Client: The target is the Rho-binding antiterminator from Piscirickettsiaceae: MPIACDLYSQLELAAMRGQTVELYANNDLRYRGPISTLATEKGKEYLVTPEQQKIPLEEIDRIETLN

The starting nanobody, numbered sequentially along its chain: QVQLQESGGGLEQAGDSLRLSCAASGLTDSTYPAGWFRQAPGKEREFVAYISDDGSTTYYTNSVKGRFTISRDNAKNTVYLQMNSLKPEDTAVYYCARFGPRYQGDDSRLTIYWGQGTQVTVSS

In silico complex, binder last:
């Protein structure tokens, strides 16, 4: 399931604010940490970490911002 | 090379209105999200307003809701902040921020660009 547009907008804002985020899929924590940037590759969206890992945003249905 | 230029800051009295502009240059595509942030002396930079790439989604910090409006004109690569009912606590340097390609012609990864800031001062 692609990430909902409003959730993606919240991630864009969190990146601008320099916030740490938690990404959930069906209550499973898929990532907790900072955002280096966002990326799209082959039509799929990713969160890029400072360590340059790509966290897929597919299936993410809840985001929490810490701060 | 993407550059952001804020303009429109100044000295105002409480209750007045002011419109800030943020023009982007060096973009071949004007469809990226943008925002306004502000920093008062001795305080951390804080979020003010966000607008999505097509303008359909906006967010505001609580202290400016109903008074400030973010908008954009993508044909001009410009984002605006209309500030009505100004208060002394709105005094700050206002910065625009915008996503854009990290490398020209490569939008698979984005970065955040910041302007130099424009001063807004509101006296009581």
């Amino acid at each position: 399931m692609p990430i909902a547009c409003d959730l993606y907008s919240q991630l864009e804002l969190a990146a601008m604010r320099g916030q740490t985020v938690e990404l959930y899929a069906n209550n499973d924590l898929r990532y907790r940490g900072p955002i280096s940037t966002l990326a799209t590759e082959k039509g799929k969206e990713y969160l890029v970490t400072p360590e340059q890992q790509k966290i897929p945003l597919e299936e993410i249905d809840r985001i929490e911002t810490l701060n | 090379q993407v550059q952001l230029q804020e303009s429109g800051g100044g000295l105002e009295q409480a209750g007045d209105s002011l419109r800030l502009s943020c023009a982007a240059s060096g973009l071949t595509d004007s469809t990226y999200p943008a925002g306004w942030f502000r920093q008062a002396p001795g305080k951390e930079r804080e979020f003010v307003a966000y607008i999505s790439d097509d303008g359909s989604t906006t967010y505001y910090t609580n202290s400016v809701k109903g008074r400030f409006t973010i908008s954009r004109d993508n044909a001009k690569n410009t984002v605006y902040l209309q500030m009505n009912s100004l208060k002394p606590e709105d005094t700050a340097v206002y910065y625009c921020a915008r996503f854009g390609p990290r490398y020209q012609g490569d939008d698979s990864r984005l970065t955040i660009y910041w302007g130099q800031g424009t001063q807004v001062t509101v006296s009581s």

Consultant: Every structure and binding change here is a computational prediction, not an observation.

Client: Binder Gly35 in CDR1 grazes target Met16, and Phe99 in CDR3 rests against target Glu12 and Met16. Would Gly35Glu+Phe99Met make a stronger or weaker binder?

Consultant: Much weaker, by prediction, with no reliable pose. Burying a charge beside target Met16 may be costly, but this design cannot separate the substitutions.

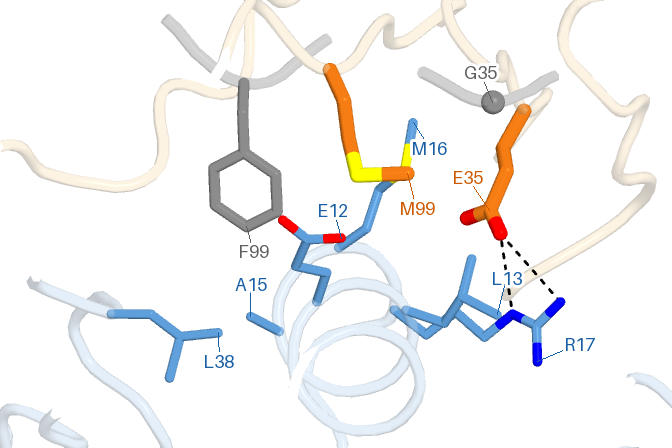
Gly35Glu+Phe99Met near target Glu12, Met16 and Arg17, with old side chains gray, new ones orange and target residues blue. In every panel, a dashed line is a polar contact in that particular model; some don't hold up in repeat predictions, and the text doesn't count them.

Client: Binder Thr111 in CDR3 brushes target Thr37. Could Thr111Val weaken the interaction?

Consultant: Yes, predicted binding weakens greatly, and no convincing pose emerges. Valine is similar in size, so the lost hydroxyl may support the loop, though the contacts don't explain it.

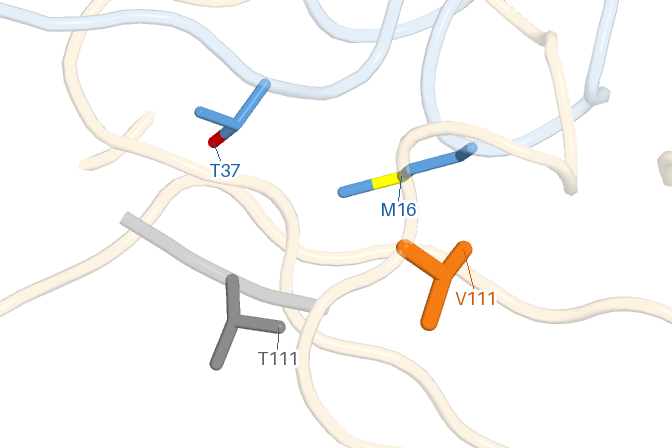
Thr111Val overlaid on the incumbent's pose, with target Met16 and Thr37.

Client: How does predicted affinity change with Phe99Lys, replacing the ring against target Glu12 and Met16?

Consultant: It falls sharply, leaving no dependable pose. Despite the nearby glutamate, this site probably prefers a hydrophobic side chain against the methionine.

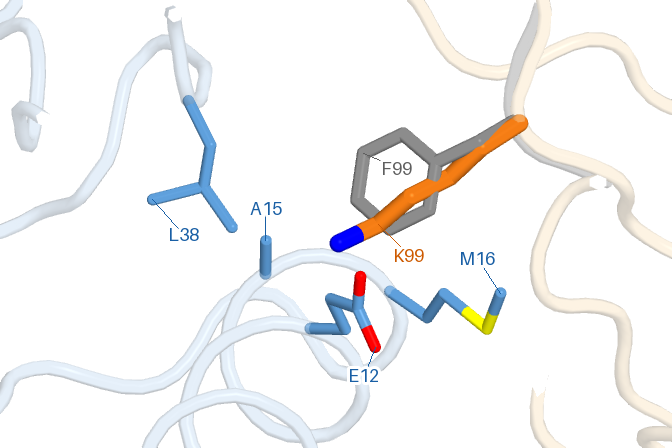
Phe99Lys overlaid on the incumbent's pose, with target Glu12 and Met16.

Client: Is Gly35Trp an improvement, given how lightly the glycine touches target Met16?

Consultant: No, a large predicted regression, and the binder cannot be placed confidently. There is probably too little room for a large side chain.

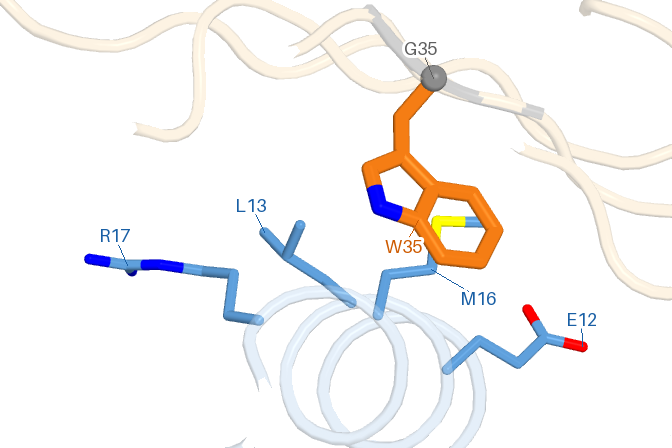
Gly35Trp overlaid on the incumbent's pose, with target Leu13, Met16 and Arg17.

Client: Binder Thr57 in CDR2 just reaches target Ser9. Would you call Thr57Ile stronger or weaker?

Consultant: Stronger in the predictions, so it becomes the incumbent. Ile57 lies against target Cys5, Asp6 and Ser9, and its larger nonpolar surface likely covers this helical stretch better.

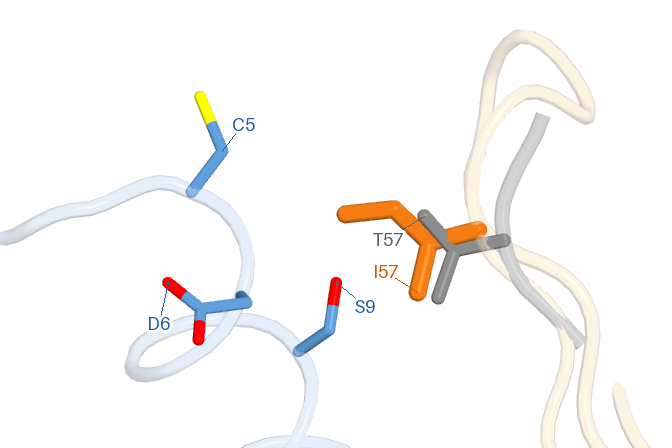
Thr57Ile beside target Cys5, Asp6 and Ser9.

Client: Binder Asp107 in CDR3 skims target Thr40. Could Asp107Tyr weaken binding?

Consultant: Unlikely; predicted binding stays similar, and the incumbent stands. The tyrosine meets target Ala39 and Glu41, while binder Arg109 trades target Val48 for Thr37. The added contacts apparently bring no net benefit.

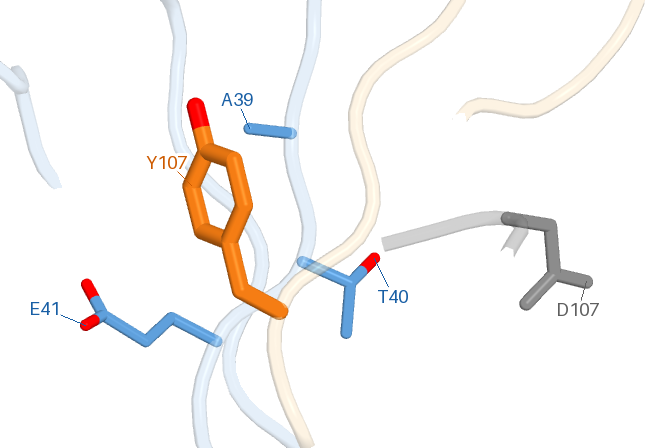
Asp107Tyr near target Ala39, Thr40 and Glu41, with the incumbent overlaid on the new pose.

Client: Binder Ala97 in CDR3 has only marginal contact with target Met16. What does Ala97Trp do to affinity?

Consultant: Predicted affinity drops steeply, with no trustworthy pose. The bulky ring may crowd the interface or disturb the base of the loop.

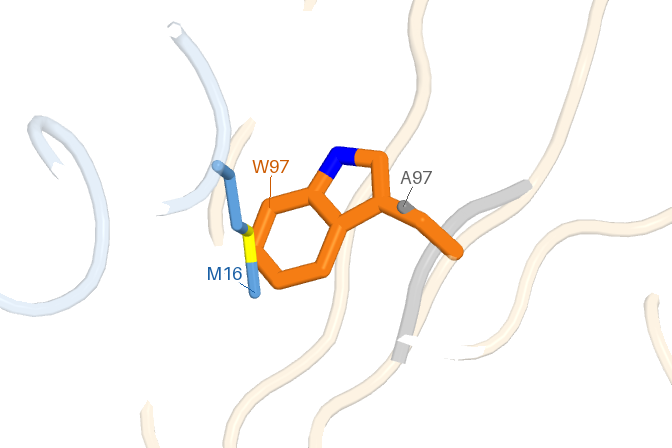
Ala97Trp overlaid on the incumbent's pose, with target Met16.

Client: Binder Ala34 in CDR1 also grazes target Met16. Does Ala34Met improve binding?

Consultant: No, it is a predicted regression. Met34 makes no lasting target contact, and the pose moves. Binder Tyr59, Phe99 and Trp114 gain contacts, but Pro33, Phe37 and Ile57 lose those with target Glu12, Arg17 and Ser9, respectively. The longer side chain may unseat the binder indirectly.

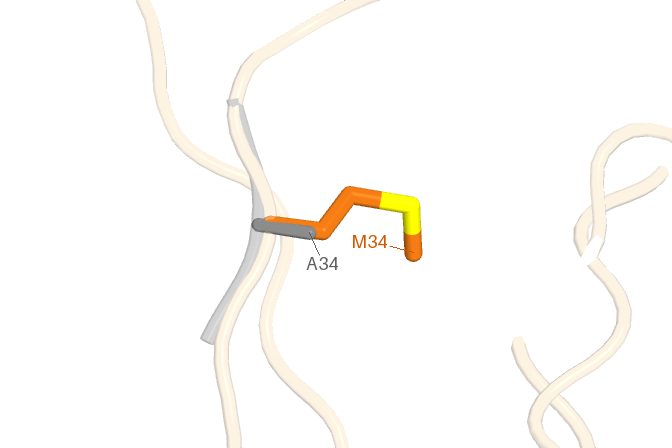
Ala34Met, with the incumbent overlaid on the new pose and no target residue close enough to draw.

Client: If Phe99Arg replaces the ring lying on target Glu12 and Met16, is the binder stronger or weaker?

Consultant: Far weaker, as modelled. Arginine keeps both contacts, forms a salt bridge with target Glu12 and hydrogen-bonds to target Thr37, while binder Ile112 loses target Ala15. As with lysine, burying a charge probably costs more than any pairing repays.

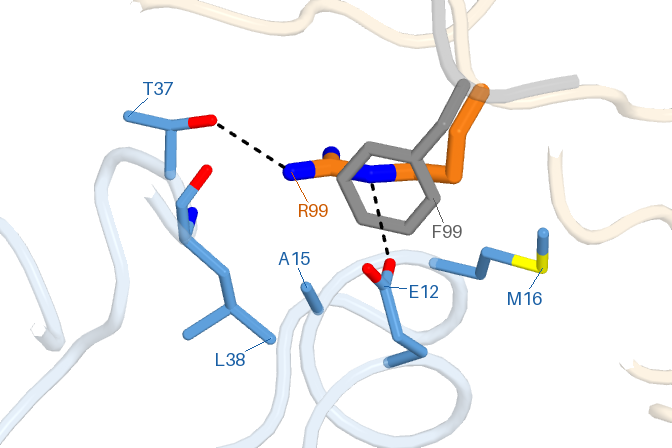
Phe99Arg among target Glu12, Ala15, Met16 and Thr37.

Client: Could Phe99Met alone, at that same contact with target Glu12 and Met16, weaken the interaction?

Consultant: Unlikely; computed binding is comparable, so the incumbent stays. Methionine retains both contacts in a shifted pose. Binder Arg102 gains target Glu12 and Leu38, while Ser108 loses target Thr40 and Arg109 loses target Val48 and Gln52. This tolerance suggests that Gly35Glu is the main problem in the earlier pair.

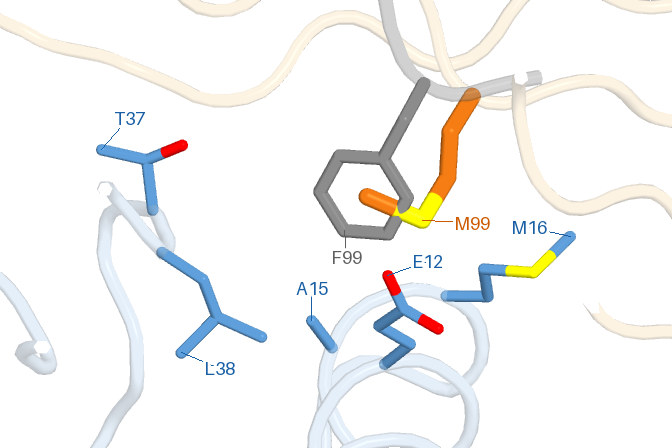
Phe99Met among target Glu12, Met16 and Leu38.

Client: Binder Leu110 in CDR3 hydrogen-bonds through its backbone to target Thr37 and Leu38. Describe the effect of Leu110Met.

Consultant: Predicted affinity holds steady, and leucine is kept. The bond to target Thr37 persists, while that to Leu38 disappears. A position working mainly through its backbone may tolerate a similar side chain.

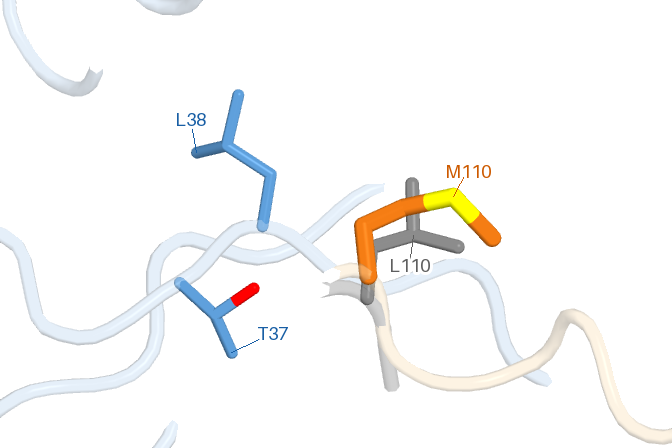
Leu110Met beside target Thr37 and Leu38.

Client: Binder Ile112 in CDR3 sits against target Ala15 and Met16. Is Ile112Leu an improvement?

Consultant: Yes, a predicted improvement, carried forward with Thr57Ile. Leu112 keeps only target Met16, while binder Leu110 now nestles against target Leu38. Moving the side chain's branch point may let the loop settle better.

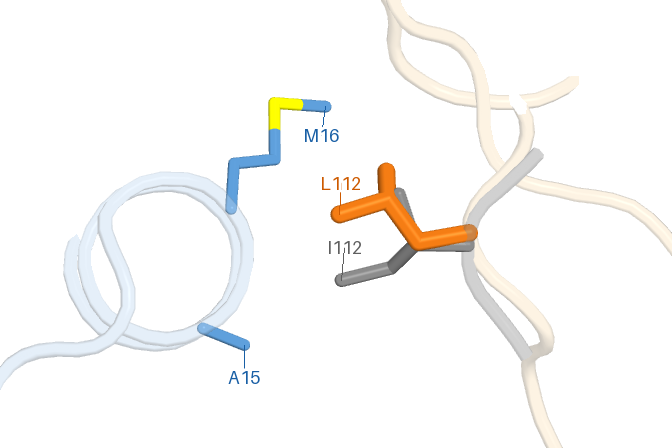
Ile112Leu beside target Ala15 and Met16.

Client: Binder Phe99 contacts target Glu12 and Met16, whereas Arg102 in CDR3 has no consistent target partner. Would Phe99Leu+Arg102Glu be stronger or weaker?

Consultant: Stronger, by prediction, and both join the incumbent. Leu99 keeps both contacts, Glu102 still has no partner, and binder Asp107 gains contact with target Glu41 and a hydrogen bond to target Lys42's backbone. Leucine may fit better, or the charge reversal may help the loop; neither can be credited alone.

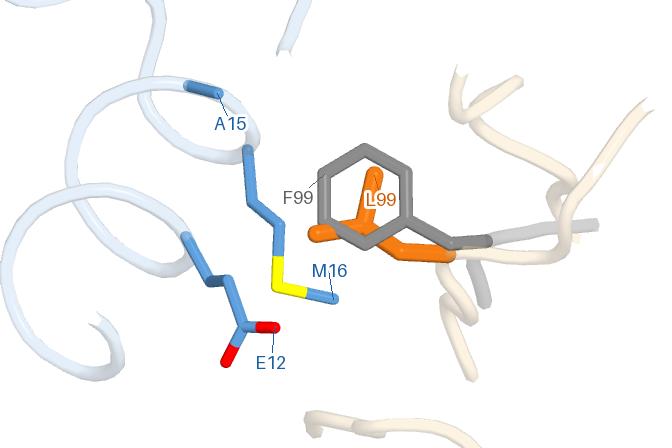
Phe99Leu beside target Glu12, Ala15 and Met16.

Client: In CDR2, binder Ser52 brushes target Ser9, while Tyr59 covers target Ser9, Gln10 and Leu13 and hydrogen-bonds to target Asp6's backbone. Could Ser52Gly+Tyr59Ser weaken binding?

Consultant: Unlikely; it is expected to stay similar, and neither is kept. Gly52 has no stable contact, and binder Phe47 and Leu99 lose target Leu13 and Met16, respectively. Ser59 touches target Leu13 and hydrogen-bonds to target Arg17, which may offset the losses.

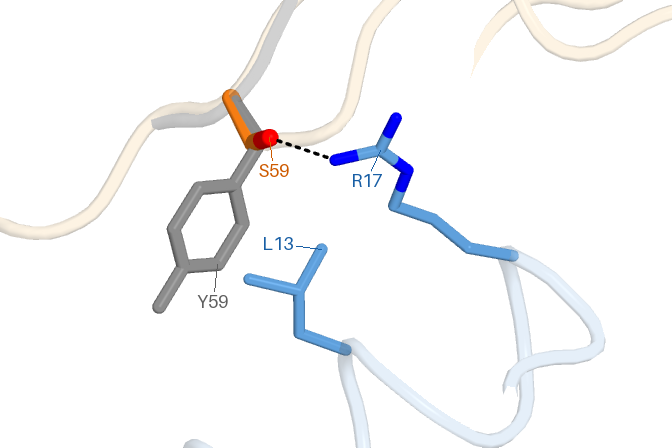
Tyr59Ser near target Leu13 and Arg17, with the incumbent overlaid on the new pose.

Client: In CDR1, binder Tyr32 makes no sustained target contact, and Pro33 leans on target Glu12. How does Tyr32Gly+Pro33Ala change affinity?

Consultant: Predicted affinity rises, making this the incumbent. Gly32 remains unengaged, Ala33 only grazes target Glu12 and Met16, and binder Arg109 loses target Ala39. The contacts don't explain the gain; together the substitutions may relax the loop.

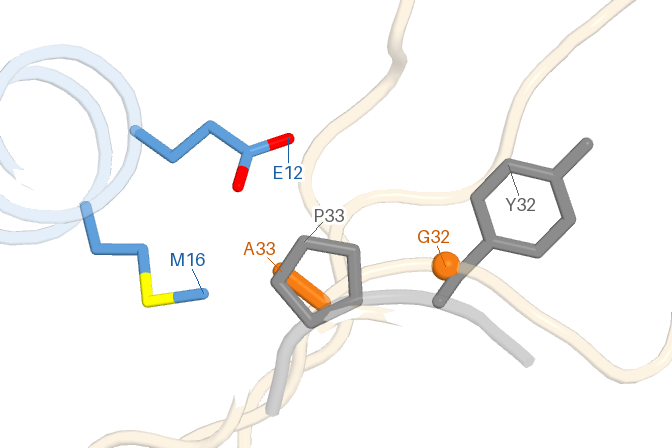
Tyr32Gly+Pro33Ala near target Glu12 and Met16.

Client: Binder Asp107 now hydrogen-bonds to target Lys42's backbone and lies against target Glu41, a like charge. Does Asp107Ser improve binding?

Consultant: No; predicted binding is neither better nor worse, so aspartate stays. Serine still touches target Glu41, and binder Asp106 now pairs backbones with target Lys42. Relieving the repulsion and exchanging hydrogen bonds may roughly balance out.

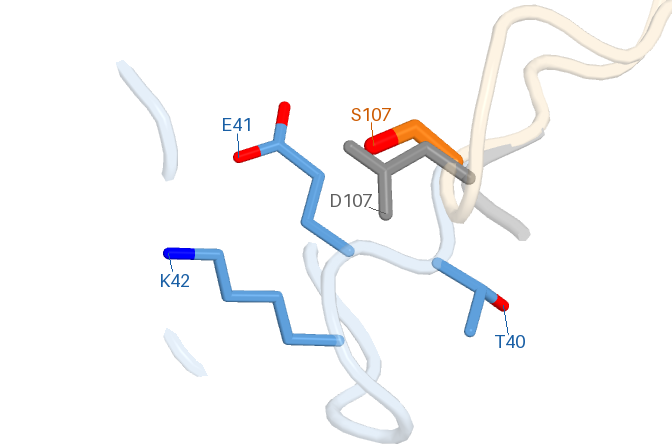
Asp107Ser beside target Thr40, Glu41 and Lys42.

Client: Which design is best overall?

Consultant: The one carrying Tyr32Gly+Pro33Ala+Thr57Ile+Phe99Leu+Arg102Glu+Ile112Leu. It is predicted to bind far better than the starting nanobody, with a confidently modelled interface.

Its sequence: QVQLQESGGGLEQAGDSLRLSCAASGLTDSTGAAGWFRQAPGKEREFVAYISDDGSITYYTNSVKGRFTISRDNAKNTVYLQMNSLKPEDTAVYYCARLGPEYQGDDSRLTLYWGQGTQVTVSS

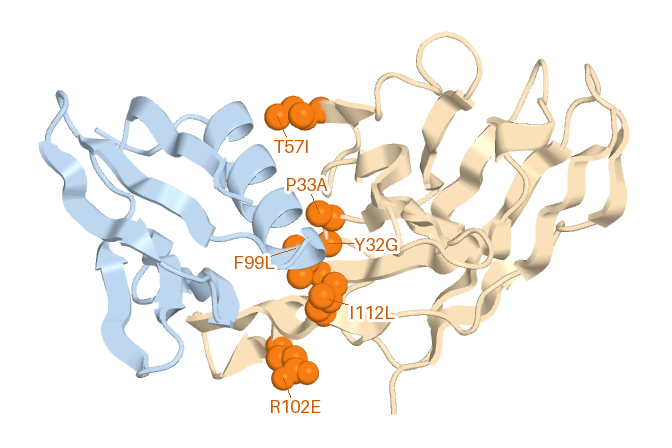
The final complex, with the target pale blue, the binder pale orange and substituted side chains as orange spheres.

Client: What does this target want from a binder?

Consultant: The predictions favor hydrophobic cover for the helical face around target Leu13 and Met16, supplied by binder Phe37, Phe47, Tyr50, Leu99 and Leu112. Tyr50 also hydrogen-bonds to target Ser9 and Glu12. Isoleucine at binder position 57 extends the cover to target Cys5, while nearby Tyr59 appears replaceable, at least alongside Ser52Gly.

They also favor a CDR3 that follows the target's strand, with binder Ser108 and Leu110 pairing backbones with target Thr40 and Leu38, and binder Arg109 reaching target Gln52. Binder positions 107 and 110 tolerate the alternatives considered, and small residues at 32 and 33 are favored as a pair.

On the binder, they argue against a positive charge at 99, large side chains at 34, 35 and 97, and valine in place of Thr111.